Student: The target is a cobalamin biosynthesis protein from Bacillales, or possibly one domain of it, and the binder is a nanobody, numbered sequentially rather than by an antibody scheme.

Target: MNLEGFSKHLLICNGATCTRNGAEEVTETIREEVKKLELQNEIHTTKTLCNGQCKHGPIVVLYPHGTWYKKMNKEKSEELIRQLKEERSVNLDSELYYHDCKTFKNHESER

Starting nanobody: QVQLQESGGGLVQAGGSLRLSCAASGTISSILQAGWYRQAPGKEREFVATIFINGLTNYADSVKGRFTISRDNAKNTVYLQMNSLKPEDTAVYYCAVILLYDGDENYWGQGTQVTVSS

Folding the sequences together gives this model.
């Protein structure tokens, strides 16, 4: 497999902690939804190693956008792919980090 | 078919530095993600640092500011610069990689011992 022609790449953490928190179901759901919505030539998916955020897992990272999504589950995975089909912005209320066109920023602010 | 060769471990005094290297060889595509993980005797393996193909990095809180992960794409080599070493950093350090064109396969090195004496 290669990335030529894809517009988006989803990195789906399958480190030990993310797996204990359901990352296999997240991976399956994302891949099934990509297929159902006929996005197989636009969205590539790869299972990845632990990235240091697994306590907030399951973690999914969206490229090239650069957003990190925390606490992913089946419903959020389905919604992620549906929103990516729309091509503008994704808002899952699960963002851990986002990219502001210069650097990554933390979404942790409660104020 | 990918082989990882770790080097650079050894014995060092507290406060010292070591640089670990992880060279990938074999049928090679670009490294999508590389990471360093460590395991002290009697403990679970823990995350140390990771670097992605776009240069994004992350570190365990216990090593932030002291350790730096980097990569040399021309050599297919990943580095871990370890400064201000503490006895608590004593462990076997493992490199692991995921290649861009190799599906969901991951590859692990055999590990290199780092021992920090007080």

Where does it sit?

Tutor: It covers a sheet surface including the target's Leu11, Tyr63 and Trp68, the stretch from Thr46 to Gly52, and the helical Arg31. All structures here are computed, as is every verdict on whether an edit strengthens, weakens or maintains binding.

Student: What happens with p.Phe52Met and p.Asp104Glu in the nanobody?

Tutor: The mutant ranks worse. In the parent sequence, our running best, CDR2's Phe52 lies against the target's Leu11, Asn51 and Trp68, while CDR3's Asp104 forms a salt bridge with Arg31 and a hydrogen bond to the Lys47 backbone. The mutant has no reliable pose, so its contacts cannot tell us why.

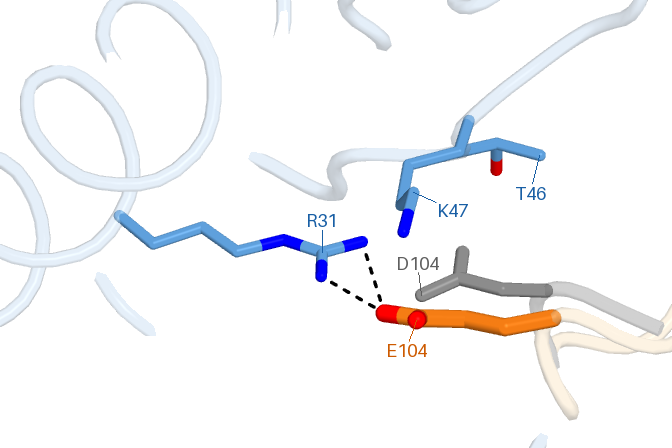
The p.Asp104Glu edit near target Arg31, Thr46 and Lys47, with the old side chain gray, the new one orange and target residues blue. In every panel, a dashed line is a polar contact in that particular model; the text goes by what most predictions agree on, which may be fewer bonds.

Student: And p.Gln33Glu with p.Tyr101Asp?

Tutor: That pair is computed to be unfavorable. CDR1's Gln33 normally hydrogen-bonds to the target backbone at Leu49 and Cys50, and CDR3's Tyr101 rests on Met1 and Asn2. Glutamate lacks the amide's hydrogen-bond donor, which may matter, but the mutant's placement is too uncertain to say.

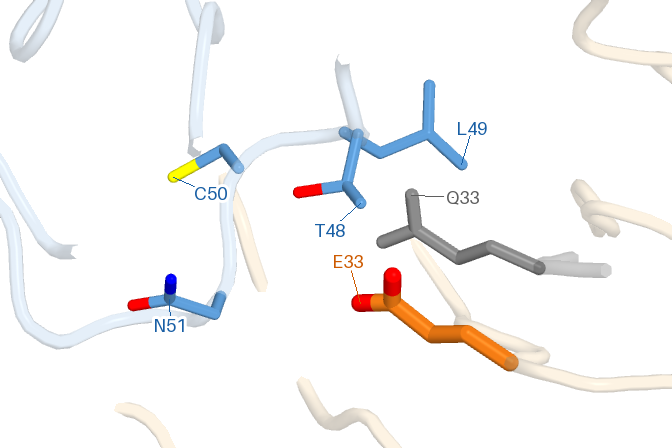
The p.Gln33Glu edit beside target Leu49 and Cys50.

Student: What about p.Asn54Gly and p.Leu56Gln in CDR2?

Tutor: Together they are expected to enhance affinity, and both enter the parent sequence. Asn54 gives up its hydrogen bond to the target's Tyr63. Where Leu56 only packs against Trp68 and Phe104, Gln56 hydrogen-bonds to Tyr63 and Trp68 and still leans on the latter. An amide plausibly suits these aromatics, since both carry polar groups.

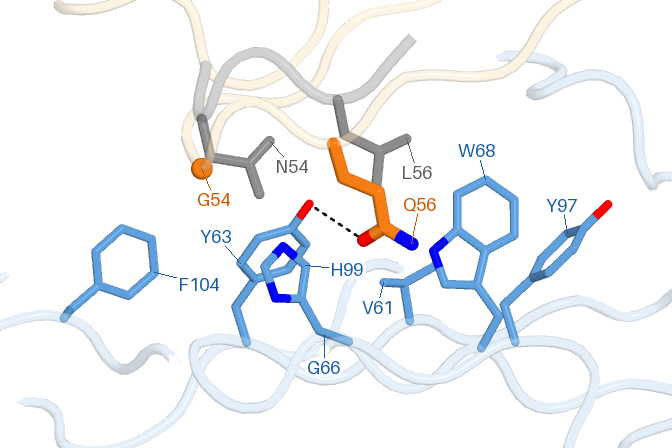
The p.Leu56Gln and p.Asn54Gly edits near target Tyr63, Trp68 and Phe104.

Student: How does p.Tyr101Gly fare?

Tutor: It ranks about level and is not kept. Tyrosine covers the target's Met1, Asn2 and Leu3, whereas glycine just grazes Met1. That packing at the chain's end apparently contributes little.

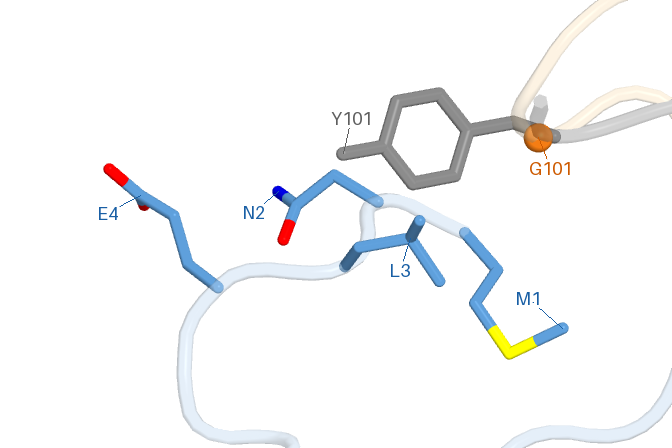
The p.Tyr101Gly edit by target Met1, Asn2 and Leu3.

Student: Suppose we combine p.Asn58Asp and p.Asp104Glu?

Tutor: The mutant ranks far lower. In the parent sequence, CDR2's Asn58 hydrogen-bonds to the target's Asn51 backbone and Asp104 pairs with Arg31. No dependable pose emerges with the edits. Glu104 also appears in an earlier unplaced mutant, which is suggestive but does not isolate it.

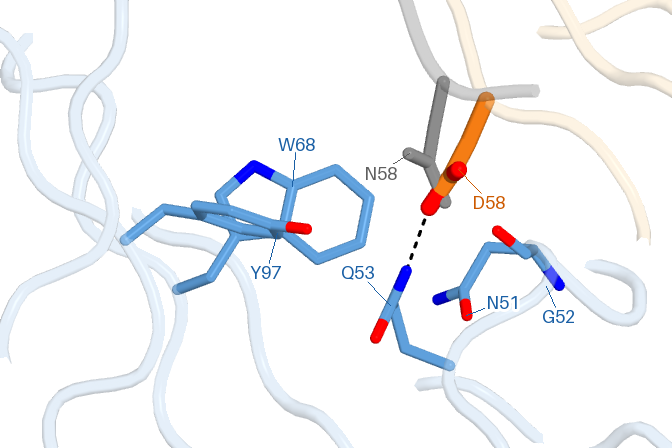
The p.Asn58Asp edit near target Asn51, Gly52 and Gln53.

Student: And p.Phe52Leu alone?

Tutor: This edit is computed to be favorable and joins the parent sequence. Leucine keeps the target's Leu11 and Trp68 and exchanges Asn51 for Tyr63, so its branched side chain seems to fit this hydrophobic patch better than a flat ring. Elsewhere, the nanobody's Trp108 gains contact with Leu49, and its Tyr101 leaves Met1.

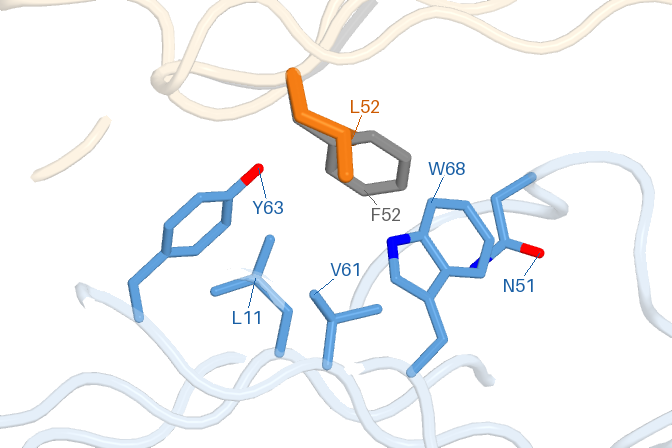
The p.Phe52Leu edit among target Leu11, Asn51, Tyr63 and Trp68.

Student: What do p.Leu32Ala and p.Asp104Ile do?

Tutor: Predicted affinity is essentially unchanged, so the parent sequence stands. CDR1's Leu32 packs against the target's His9, Leu11 and Thr46; alanine only brushes the latter two, and Ile104 loses the Arg31 salt bridge. The nanobody shifts, however, bringing its Gln33, Ile53 and Asn58 against Thr48, His9 and Gln53 respectively, which may compensate.

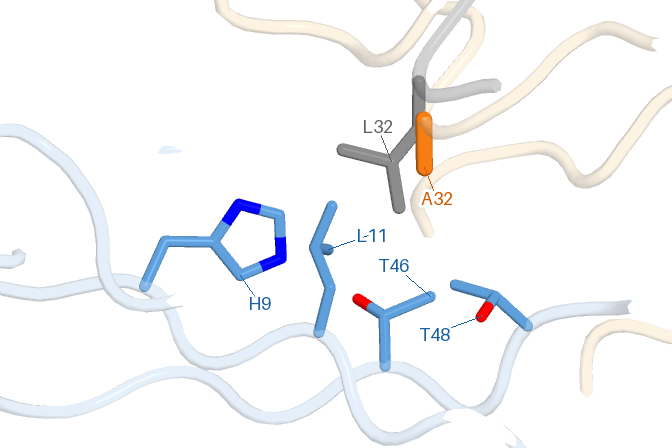
The p.Leu32Ala edit facing target His9, Leu11 and Thr46.

Student: How about p.Leu52Phe with p.Gly103Leu?

Tutor: They rank worse. Phe52 again touches the target's Asn51 instead of Tyr63, and Leu103 finds no lasting partner where CDR3's glycine skims Thr46. This agrees with the earlier preference for leucine at 52, though Leu103 may also cost something.

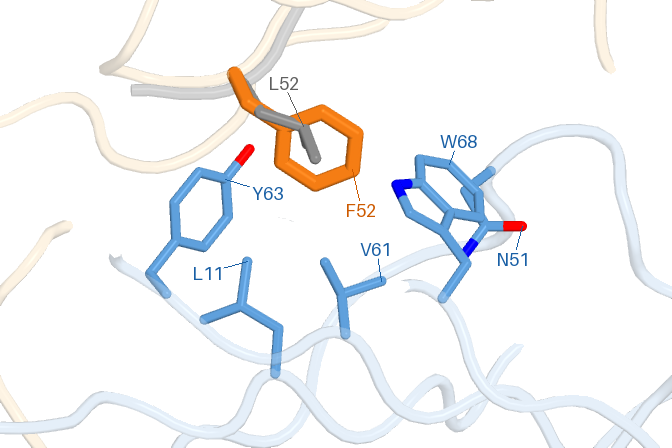
The p.Leu52Phe edit near target Leu11, Asn51, Tyr63 and Trp68.

Student: And p.Thr57Ala with p.Leu100Thr?

Tutor: These are expected to reduce affinity. CDR2's Thr57 has only a glancing contact with the target's Lys105, which alanine loses. CDR3's Leu100 packs against Leu3, while the smaller, polar threonine hardly reaches Leu3 or His44. Lost hydrophobic contact is a plausible cause, though the edits are not separated.

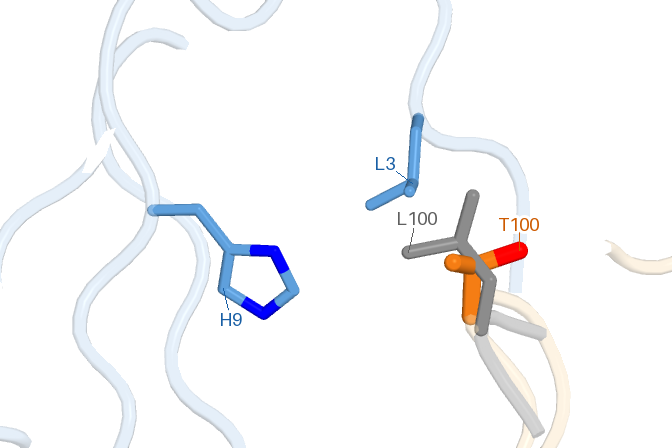
The p.Leu100Thr edit near target Leu3 and His9.

Student: What comes of p.Leu32Val and p.Ile98Val?

Tutor: The mutant ranks far higher and becomes the parent sequence. Val32 retains the target's His9, Leu11 and Thr46, while CDR3's Val98 keeps Leu49 but lets go of Thr48. The nanobody's Tyr101 also leaves Leu3, and its Asp104 loses the Lys47 backbone bond. These contacts do not explain the gain; smaller side chains may simply seat more comfortably.

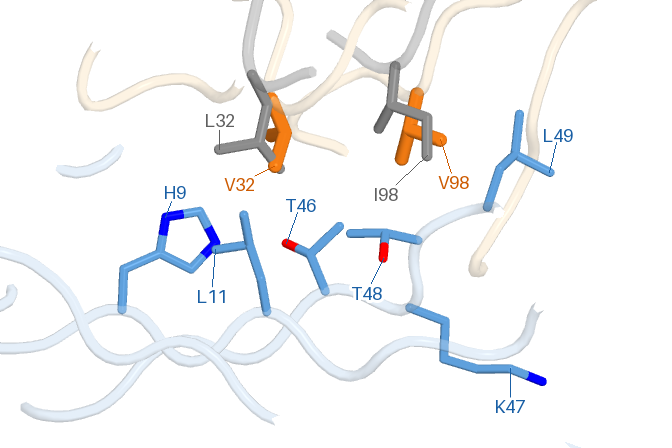
The p.Leu32Val and p.Ile98Val edits by target His9, Leu11, Thr46, Thr48 and Leu49.

Student: What about p.Ser29Phe in CDR1?

Tutor: It ranks much the same and is left out. Serine has no stable partner, and phenylalanine reaches the target's Met1. Once more, packing at that end seems to matter little.

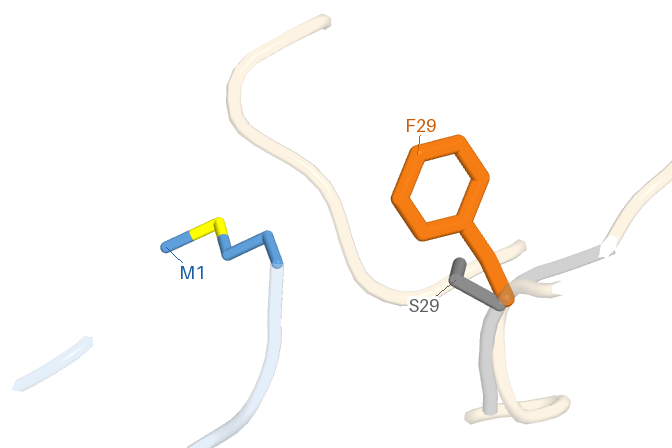
The p.Ser29Phe edit beside target Met1.

Student: And p.Thr50His with p.Asn58His, both in CDR2?

Tutor: The combination is computed to be unfavorable. His50 touches the target's Asn51 as threonine does, but His58 trades the Asn51 backbone bond for packing on Trp68. The nanobody's Leu52 also loses Val61, and its Gln56 loses Gly66, so the larger rings may displace their neighbors.

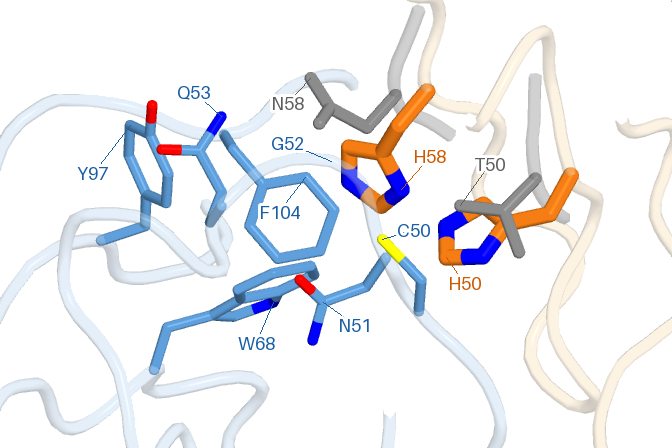
The p.Asn58His and p.Thr50His edits near target Asn51, Gly52 and Trp68.

Student: How does p.Gln33Asn compare?

Tutor: It ranks lower. Glutamine packs against the target's Thr48 and Leu49 and bonds to the backbone of Leu49 and Cys50. Asparagine keeps the Thr48 contact and Leu49 bond but loses the rest. With the same amide on a shorter arm, reach is the likely problem.

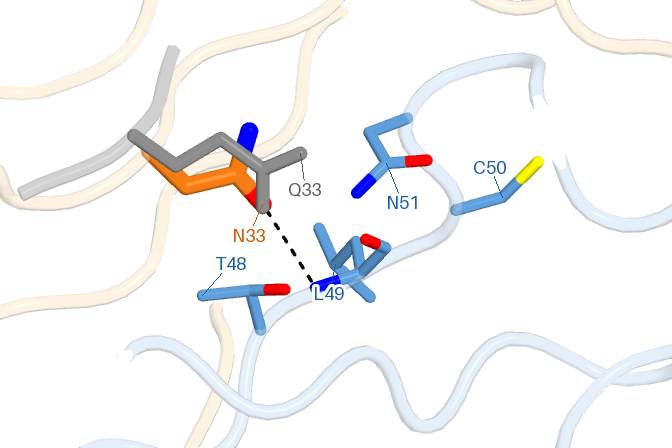
The p.Gln33Asn edit alongside target Thr48, Leu49 and Cys50.

Student: What of p.Gln56Trp and p.Asn106Phe?

Tutor: The pair is expected to reduce affinity. Gln56 now hydrogen-bonds to the target's Tyr63 and Gly66 backbone; tryptophan packs there without either bond, and the nanobody's Leu52 loses Val61 and Tyr63. In CDR3, Phe106 adds Lys47 and Thr48 to asparagine's Leu49 contact. Extra bulk apparently does not repay what is lost.

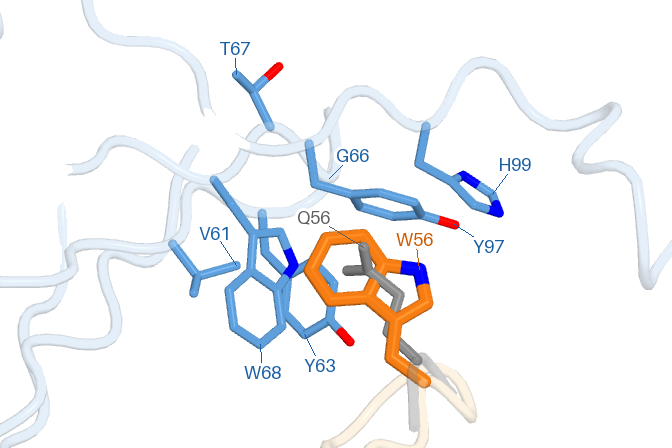
The p.Gln56Trp edit among target Val61, Tyr63, Gly66 and Trp68.

Student: And p.Gln56Leu with p.Asp104Val?

Tutor: This mutant ranks far worse. Leu56 touches the target's Trp68 and Phe104 but makes no hydrogen bonds, and the nanobody's Leu52 and Ile53 come off Tyr63. Val104 forfeits the Arg31 salt bridge and Lys47 contact. Since an earlier mutant holds level without that bridge, I suspect position 56, without proof.

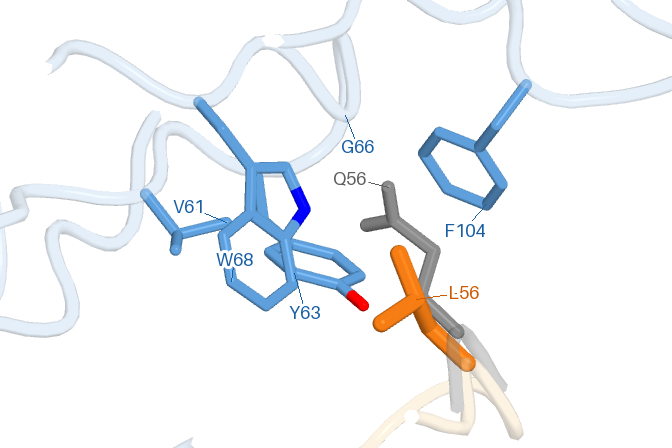
The p.Gln56Leu edit near target Tyr63, Gly66, Trp68 and Phe104.

Student: What follows from p.Leu52Val and p.Gly55Ser?

Tutor: They are computed to be strongly unfavorable. Leucine nestles among the target's Leu11, Val61, Tyr63 and Trp68, a patch valine scarcely reaches. Ser55 loses glycine's faint Tyr63 contact, and the nanobody's Gln56 parts from Gly66. Valine may be too short, or serine may distort the CDR2 turn.

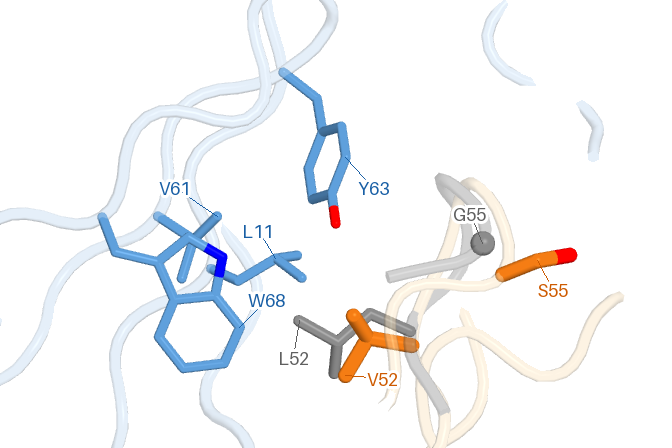
The p.Leu52Val and p.Gly55Ser edits by target Leu11, Val61, Tyr63 and Trp68.

Student: And p.Gln33Ile with p.Leu52Phe?

Tutor: A large drop in affinity is expected. Ile33 contacts the target's Leu11 in place of glutamine's backbone bonds, and Phe52 keeps only Trp68 while adding Asn51. The pose moves, taking the nanobody's Val32 off His9 and Thr46 and breaking its Gln56 bond to Tyr63. Both edits probably contribute.

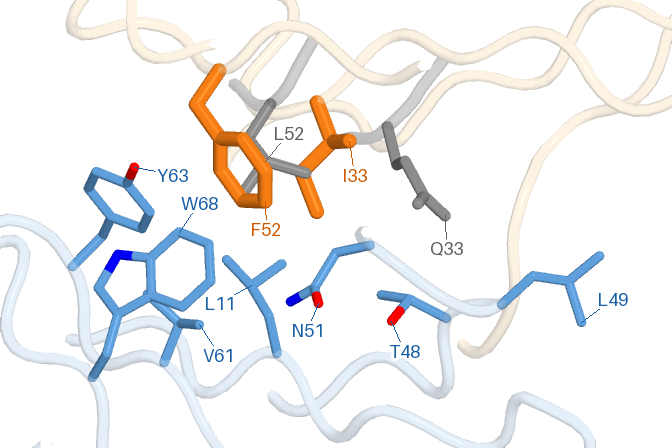
The p.Leu52Phe and p.Gln33Ile edits near target Leu11, Leu49, Asn51 and Trp68.

Student: Which design is best overall?

Tutor: The one carrying p.Leu32Val, p.Phe52Leu, p.Asn54Gly, p.Leu56Gln and p.Ile98Val. It ranks far above the start, with a confidently predicted interface.

Final nanobody: QVQLQESGGGLVQAGGSLRLSCAASGTISSIVQAGWYRQAPGKEREFVATILIGGQTNYADSVKGRFTISRDNAKNTVYLQMNSLKPEDTAVYYCAVVLLYDGDENYWGQGTQVTVSS

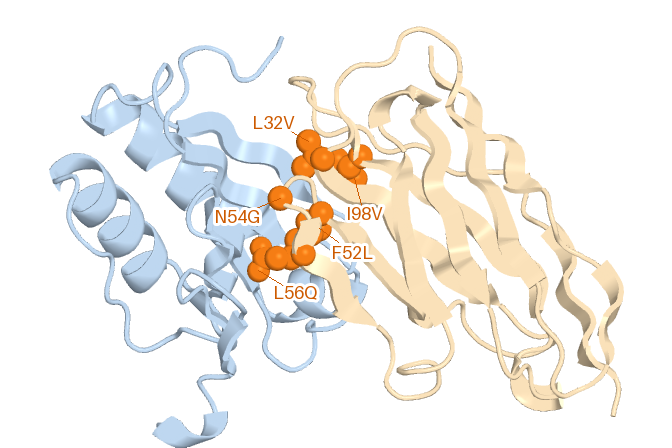
The final complex, with the target pale blue, the nanobody pale orange and side chains that differ from the start as orange spheres.

Student: So what does this target want?

Tutor: On the sheet, the predictions favor leucine at nanobody position 52, against the target's Leu11, Val61, Tyr63 and Trp68. They favor Gln56, accompanied by Gly54, for hydrogen bonds to Tyr63 and Gly66, and valines at 32 and 98, supported only as a pair.

Along the target's Leu49 to Gly52, they favor amides that reach the backbone: the nanobody's Gln33 and, less certainly, Asn58. Its framework Tyr37, Phe47 and Trp108 also contact this stretch, though their roles are untested. Nanobody Leu100 and Asp104 seem worth keeping, even if the Arg31 salt bridge is not always needed.

Packing on the target's Met1 offers little predicted benefit. The predictions argue against phenylalanine at nanobody position 52 and a shorter amide at 33. From paired edits only, they also discourage valine at 52, hydrophobic replacements at 33 or 56, histidines at 50 and 58, acids at 33 or 58, and glutamate at 104.